# Reading a nanobody interface on a rhodanese domain

The surface this nanobody covers is mostly loop. It belongs to a rhodanese domain-containing protein from Naegleria, and runs from a short helix along an exposed stretch of chain, taking in the nearby C-terminus. Everything said here about structure and binding comes from computed models, with nothing measured.

Target sequence: MAKLITKQELSSLLQTNPSHVVLLDVREPSEYTSSDLPAIHSSAHNIPINTLKEAFHLNDTEFKNKYGFEKPKPTDSIVCYCKLGGRAQKATDTLAELGYENVRCFKGSASEWWSN

Starting nanobody: DVQLQESGGGLVQAGGSLRLSCAASGSISRFQVMGWWRQAPGKEREFVARIYNDGVTKLADSVKGRFTISIDSAENTLALQMNRLKPEDTAVYYCFAMDFKKYWGQGTQVTVSS

A model of the two together, with the target as the first chain:
């Protein structure tokens, strides 16, 4: 049961309460550092979709050492995005299966974010 | 519209330092993200560093600890301080900025001799 967040809702959240959401960019590292579609916000952390499940099986110390930020708690608000939405949907479903209660998919992802 | 112009490139011996600057014809405060990419001969353009309008930065692993990206609002410039330069840092360095449009500078050559 995947929950969605619109560009407008996400933009409002990031403008007013960026610390209230964990923003996950589930693209490959080369996309995350690309000038074509930069990460949509400075708070975005990159965890590629294909390693996401492994990442969330790490303990808190291992997660922080590997990814550079605190492992989200199951009750934390999480938003996943990618380039076009498909990988983000998979990421949202994966985290929900792992017991994360407040995970949303930004379906339009980086392509919609940077479109005018 | 906005034009970006790099300066500060040149020839330097390994271990040396250079500071690149990128001047903008319009206010840089309008950009959500700015940064530096570089391209060595025969290679694809690669990420070096970026900075968001909230001051948060990201650097490529290959330059972490050696390079620093910053914005000087008073001078309306983006800067890249490059220390402990290595021959593999030799490239044309391009300034980049983005709001809803992408802007690239013309590039400045950095050559690091051994």
């Amino acid at each position: 049961m995947a929950k969605l967040i619109t560009k407008q809702e996400l933009s409002s959240l990031l403008q007013t309460n960026p610390s209230h959401v964990v923003l996950l960019d589930v693209r490959e590292p080369s996309e995350y550092t690309s000038s074509d579609l930069p990460a949509i916000h400075s708070s975005a952390h990159n965890i590629p979709i294909n390693t996401l499940k492994e990442a969330f099986h790490l303990n808190d110390t291992e997660f922080k050492n590997k990814y550079g930020f605190e492992k989200p708690k199951p009750t934390d608000s999480i938003v996943c995005y990618c380039k076009l939405g498909g990988r983000a949907q998979k990421a949202t479903d994966t985290l929900a299966e792992l017991g994360y209660e407040n995970v949303r998919c930004f379906k339009g992802s980086a392509s919609e974010w940077w479109s005018n | 519209d906005v034009q970006l112009q790099e300066s500060g490139g040149g020839l330097v011996q390994a271990g040396g330092s250079l500071r690149l600057s990128c001047a903008a014809s319009g206010s840089i405060s309008r950009f959500q993200v700015m940064g530096w990419w570089r391209q060595a001969p025969g290679k694809e353009r690669e990420f070096v560093a970026r900075i968001y309008n909230d001051g948060v930065t990201k650097l490529a692993d290959s330059v972490k600890g050696r390079f620093t990206i910053s914005i000087d609002s008073a001078e309306n410039t983006l800067a890249l301080q490059m220390n402990r330069l290595k021959p593999e840092d030799t490239a044309v360095y391009y300034c980049f900025a983005m709001d809803f449009k992408k802007y690239w500078g013309q590039g400045t050559q950095v050559t690091v001799s051994s």

Both chains are numbered sequentially, without an antibody numbering scheme. Mutations are always in the binder, and each trial modifies the parent, the best design so far.

The target presents helical Y32 and T33, a loop running from S34 to S42, and helical W114 near its terminal N116. The binder's CDR2 meets target Y32, A39, H41 and S42, while CDR1 and CDR3 share P38 and W114. CDR3 also reaches target S35, D36 and N116, and framework aromatics rest on T33 and S35.

## CDR3 and the edge of CDR2

Trial 1 makes F96Y, M98Y and F100L, and the modelled interface deteriorates. Binder Y96 still rests on target S35, and Y98 keeps methionine's contacts while adding hydrogen bonds to the backbone of S35 and D36. However, L100 gives up the packing on target N116, and the binder's K102 and W104 lose packing too. New hydrogen bonds may not repay the rearrangement around a bulkier side chain.

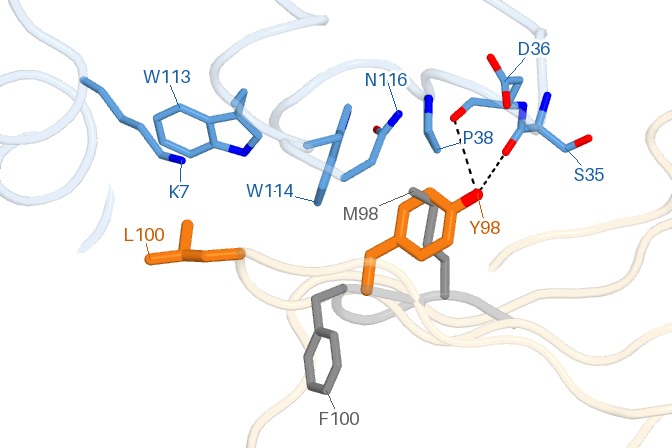
M98Y and F100L near target S35, D36, P38, W114 and N116, with old side chains gray, new ones orange and target residues blue. Each close-up shows one of several predicted models, with close polar atoms joined by dashes; the text follows the consensus of the predictions, so the two can differ.

Trial 2 combines F96Y, D99E and F100L, for a large predicted loss. The variant has no reliable placement on the target. D99E is the mutation absent from trial 1, but the binder's D99 only grazes target W114, so its contacts offer little explanation.

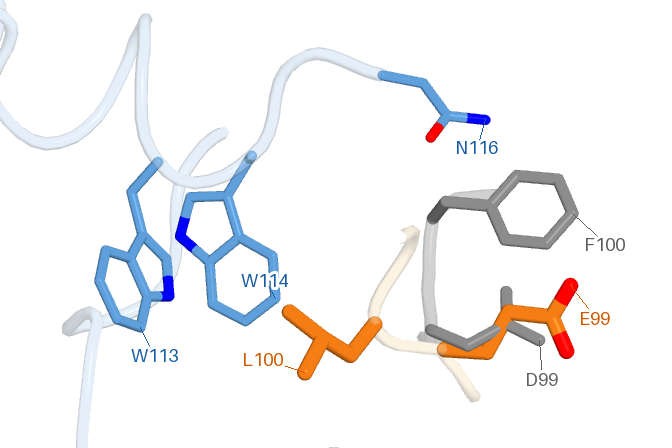
F100L and D99E, overlaid on the parent's pose, near target W113, W114 and N116.

With K58I, K101R and K102R in trial 3, predicted binding is essentially unchanged, and the parent stays. Binder positions 58 and 101 hardly engage the target before or after. R102 keeps lysine's hydrogen bond to the backbone of target D36 but loses the salt bridge and packing, which new contacts elsewhere may offset.

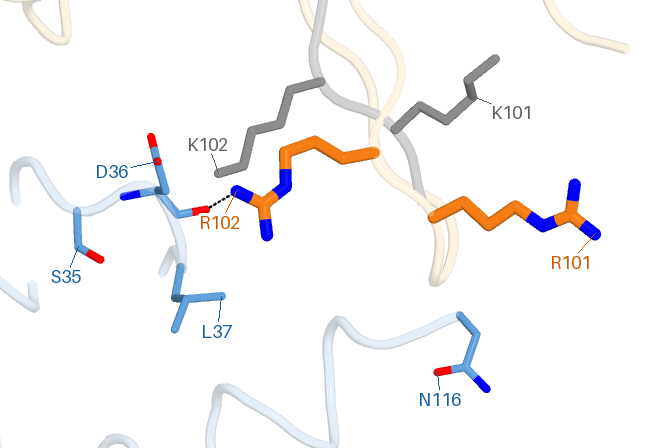
K102R and K101R with target S35, D36, L37 and N116.

Trial 4, K58W with M98V, comes out far behind in the prediction. The model no longer settles on a pose. In the parent, binder M98 spans target P38 and W114, a reach that short, branched valine may lack, though the bulky tryptophan could also contribute.

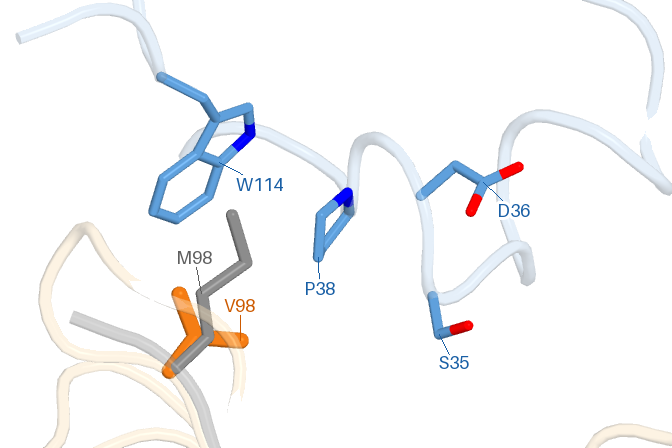
M98V, overlaid on the parent's pose, near target S35, D36, P38 and W114.

## CDR1 and CDR2 along the target loop

Trial 5 introduces V33I, K58T and K101R, and the modelled interface improves greatly. Binder V33 touches only target P38, whereas isoleucine, one carbon larger, packs against both P38 and W114. Proline and tryptophan rings offer nonpolar faces well suited to an aliphatic side chain. Since T58 and R101 make no consistent contact, I33 is the likeliest cause, although it is not tested alone. All three mutations enter the parent.

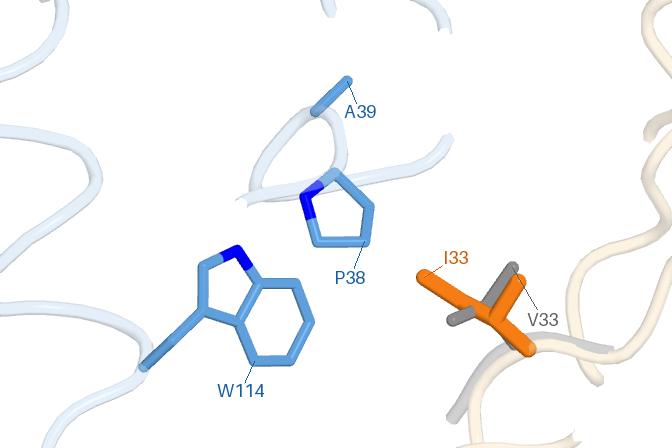
V33I beside target P38, A39 and W114.

In trial 6, Y52F and F100L bring a predicted gain. Removing the hydroxyl at binder position 52 trades a hydrogen bond to the backbone of target A39 for packing on that residue, while the ring stays against H41 and S42. L100 only brushes target W114 and N116. Closer nonpolar contact in CDR2 is a plausible reason, but the mutations cannot be separated, and both are carried forward.

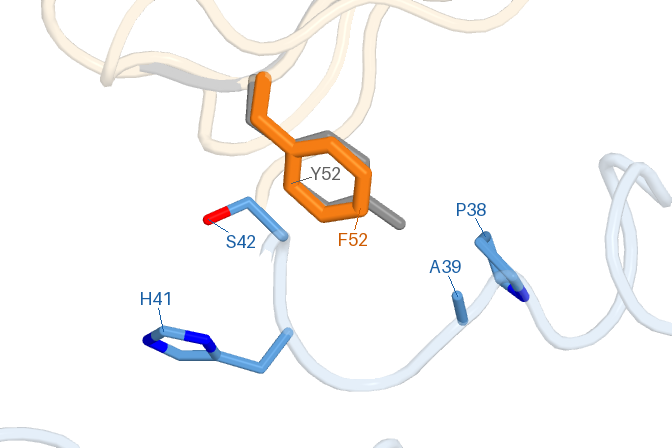
Y52F with target P38, A39, H41 and S42.

Trial 7 pairs R50F with F52T, and predicted binding is sharply reduced. No dependable pose emerges. Phenylalanine cannot make the hydrogen bond from binder R50 to the backbone of target Y32, and threonine is probably too small to cover A39, H41 and S42.

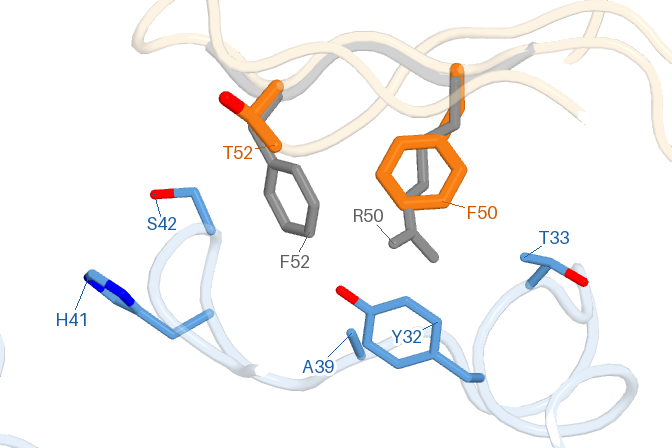
F52T and R50F, overlaid on the parent's pose, near target Y32, T33, A39, H41 and S42.

The I33M and F96M mutations of trial 8 are expected to hurt considerably. Binder M33 keeps target P38 but loses W114, so extra length evidently does not substitute for isoleucine's shape. M96 still meets target S35, yet binder K102 loses its packing and backbone hydrogen bond at D36.

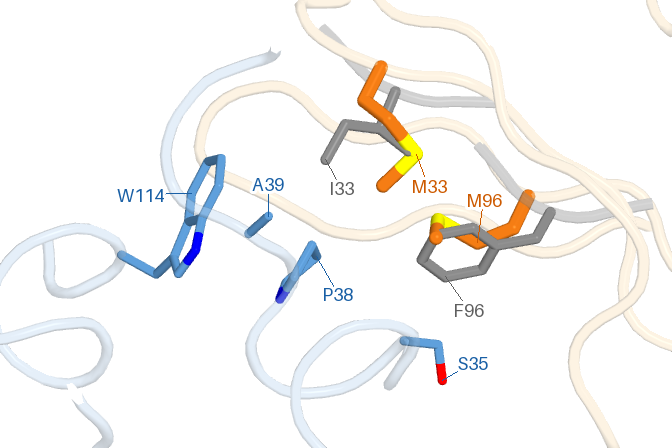
I33M and F96M among target S35, P38, A39 and W114.

Trial 9 makes D54V and T58I, and falls far behind the parent in the prediction. Its placement is uncertain. Binder D54 accepts a hydrogen bond from target S42, which valine cannot do. Because T58 only skims target T33, and I58 appears in the neutral trial 3, suspicion falls on D54V.

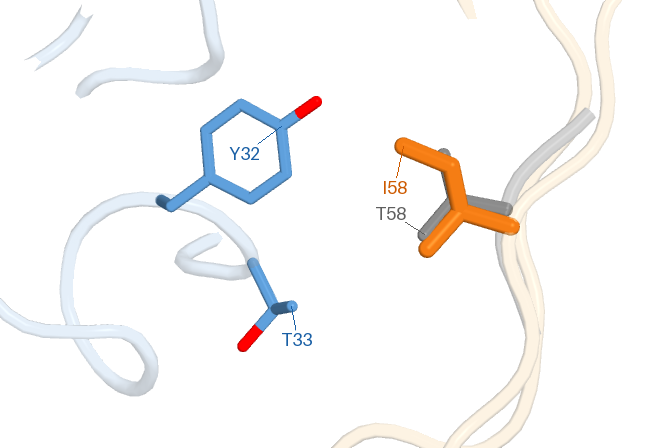
T58I near target Y32 and T33.

For F52V and L100S in trial 10, the predicted loss is large. The model cannot place this binder with confidence. Its L100 has little contact to lose, so the likelier cause is replacing the ring that lies across target A39, H41 and S42. Valine is nonpolar but offers much less surface.

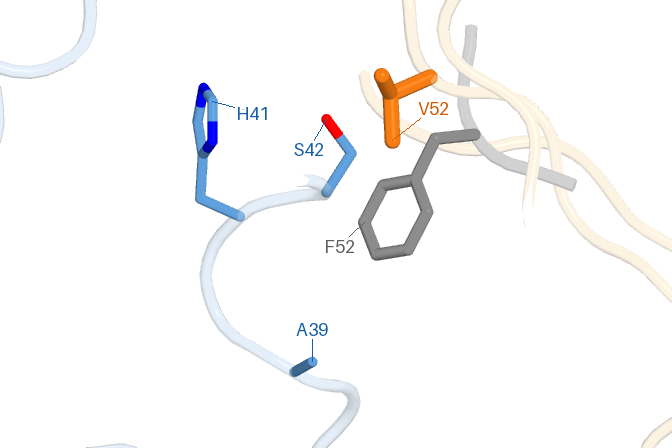
F52V facing target A39, H41 and S42.

Trial 11 applies I33V, F52Y and K102R, and the modelled interface deteriorates markedly. Binder V33 lets go of target W114, and Y52 returns to hydrogen bonding with A39 instead of packing on it. R102 bonds to the backbone of target S35 and D36 but lacks the salt bridge. The result supports the readings of trials 5 and 6 without isolating any one residue.

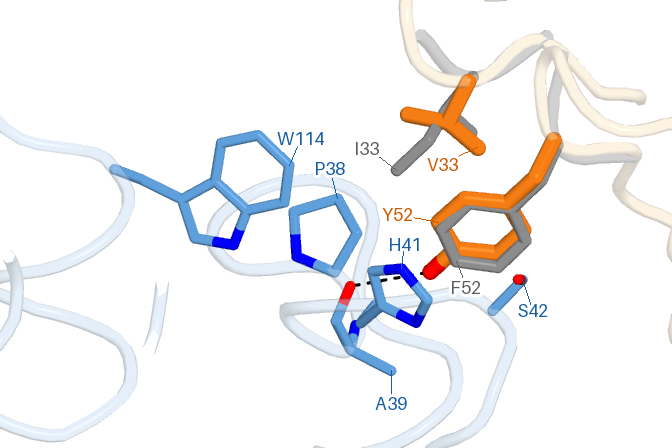
F52Y and I33V with target P38, A39, H41, S42 and W114.

Predicted binding drops steeply in trial 12, which combines Q32E, F52G and F96W. There is no trustworthy pose to inspect. Glycine removes the binder's CDR2 ring entirely, glutamate puts a charge where glutamine packs on target W114, and tryptophan adds bulk by S35. Any of these could matter.

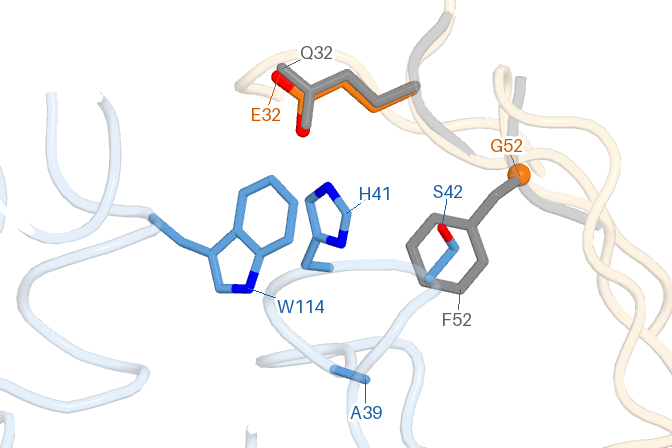
Q32E and F52G, overlaid on the parent's pose, near target A39, H41, S42 and W114.

Trial 13, with R50W, D54Q and L100H, also gives a large predicted loss. Binder W50 packs on target T33, P38 and A39, but the hydrogen bond to Y32 is gone. Q54 loses the bond to target S42, and H100 only skirts the C-terminal residues. Added packing seems a poor exchange for these polar anchors.

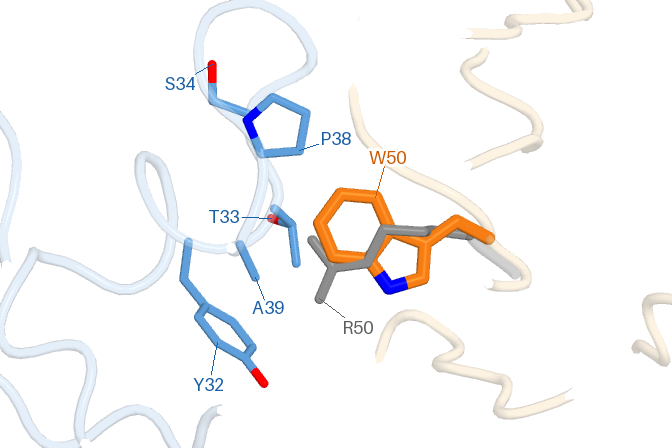
R50W among target Y32, T33, S34, P38 and A39.

## The loop and the neighboring tryptophan

In trial 14, F52H and M98D are expected to hurt badly. The pose becomes unreliable. Histidine offers a smaller, more polar ring to target A39, H41 and S42. Aspartate puts a negative charge where the binder's methionine covers target P38 and W114, close to the acidic D36, which is probably costly.

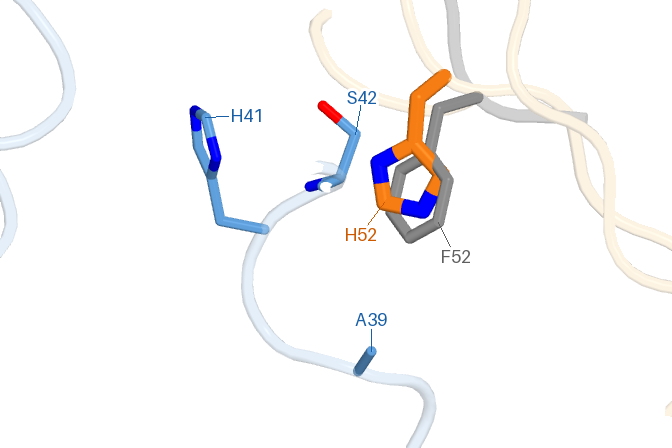
F52H beside target A39, H41 and S42.

Trial 15 brings together T58Y, M98L and K102H, and predicted binding is much reduced. Again the model finds no firm placement. Leucine is nonpolar but may not follow methionine's path across target P38 and W114. Histidine, shorter than lysine and usually neutral, is a poor salt-bridge partner for target D36, and the part played by Y58 is unknown.

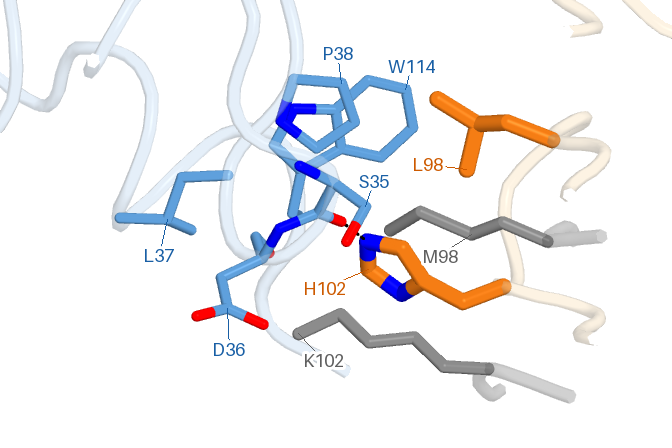
K102H and M98L near target S35, D36, L37, P38 and W114.

F52A and D54S leave trial 16 far behind in the prediction. The binder has no well-defined position. Both mutations shorten side chains that meet target S42, so CDR2 probably loses packing and a hydrogen bond together.

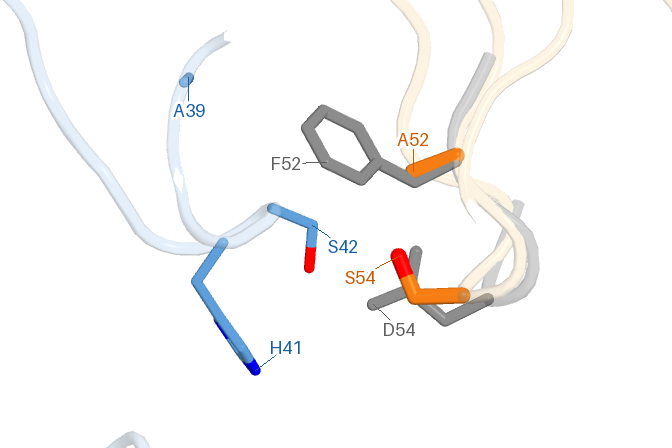
F52A and D54S, overlaid on the parent's pose, near target A39, H41 and S42.

With I33F, V56I and M98P in trial 17, the modelled interface deteriorates severely. Binder F33 touches target P38 but not W114, while P98 touches W114 but not P38, so neither bridges the pair as its predecessor does. I56 keeps the contact with target S42, but binder F52 slips off A39. Proline may also constrain the CDR3 backbone.

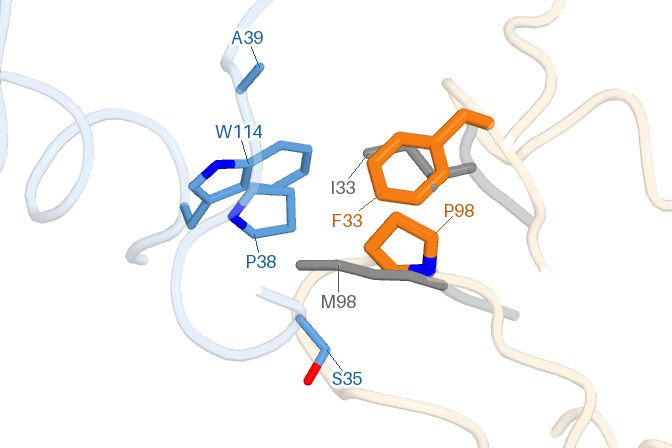
I33F and M98P with target S35, P38, A39 and W114.

Trial 18 makes F52N, T58S and F96S, at a large predicted loss. No convincing pose remains. Small polar groups replace the binder rings that rest on target A39, H41 and S42 and on S35, and lost packing is the probable explanation.

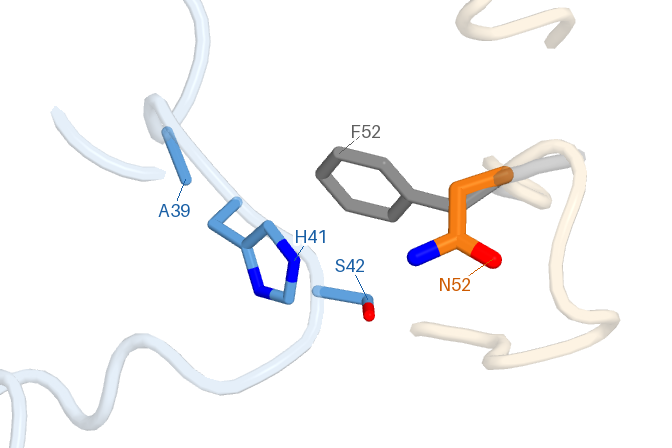
F52N, overlaid on the parent's pose, near target A39, H41 and S42.

## The whole interface

The best design is that of trial 6, carrying V33I, Y52F, K58T, F100L and K101R. It has a confidently modelled interface and comes out far ahead of the starting nanobody in the prediction.

Final nanobody: DVQLQESGGGLVQAGGSLRLSCAASGSISRFQIMGWWRQAPGKEREFVARIFNDGVTTLADSVKGRFTISIDSAENTLALQMNRLKPEDTAVYYCFAMDLRKYWGQGTQVTVSS

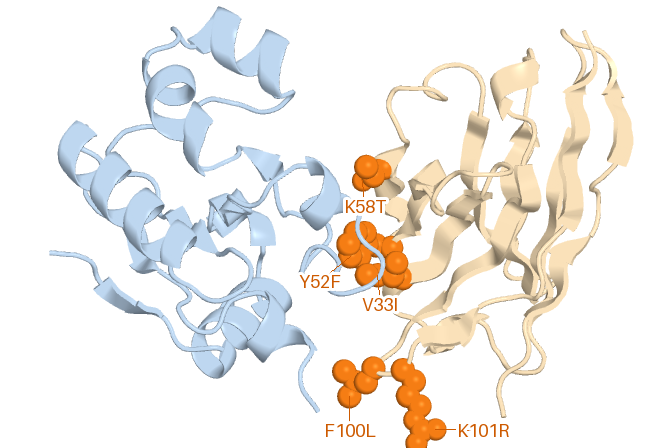
The final complex, with the target pale blue, the binder pale orange and side chains that differ from the start as orange spheres.

The predictions favor nonpolar side chains that bridge target P38 and W114, namely isoleucine at binder position 33 and methionine at 98. They also favor phenylalanine at 52, lying across target A39, H41 and S42. Around this packing, the preferred design keeps binder R50 bonded to the backbone of target Y32, D54 bonded to S42, and K102 paired with D36, although arginine at 102 appears in one neutral variant. The binder's F96, W37 and W104 cover target S35, while its positions 58, 100 and 101 contribute little direct contact.

Every trial combines mutations, so these preferences are inferences. The models argue against smaller or more polar replacements for binder F52, side chains at 33 or 98 that reach only one of the two target rings, and giving up the hydrogen bonds at 50 and 54 for extra nonpolar bulk.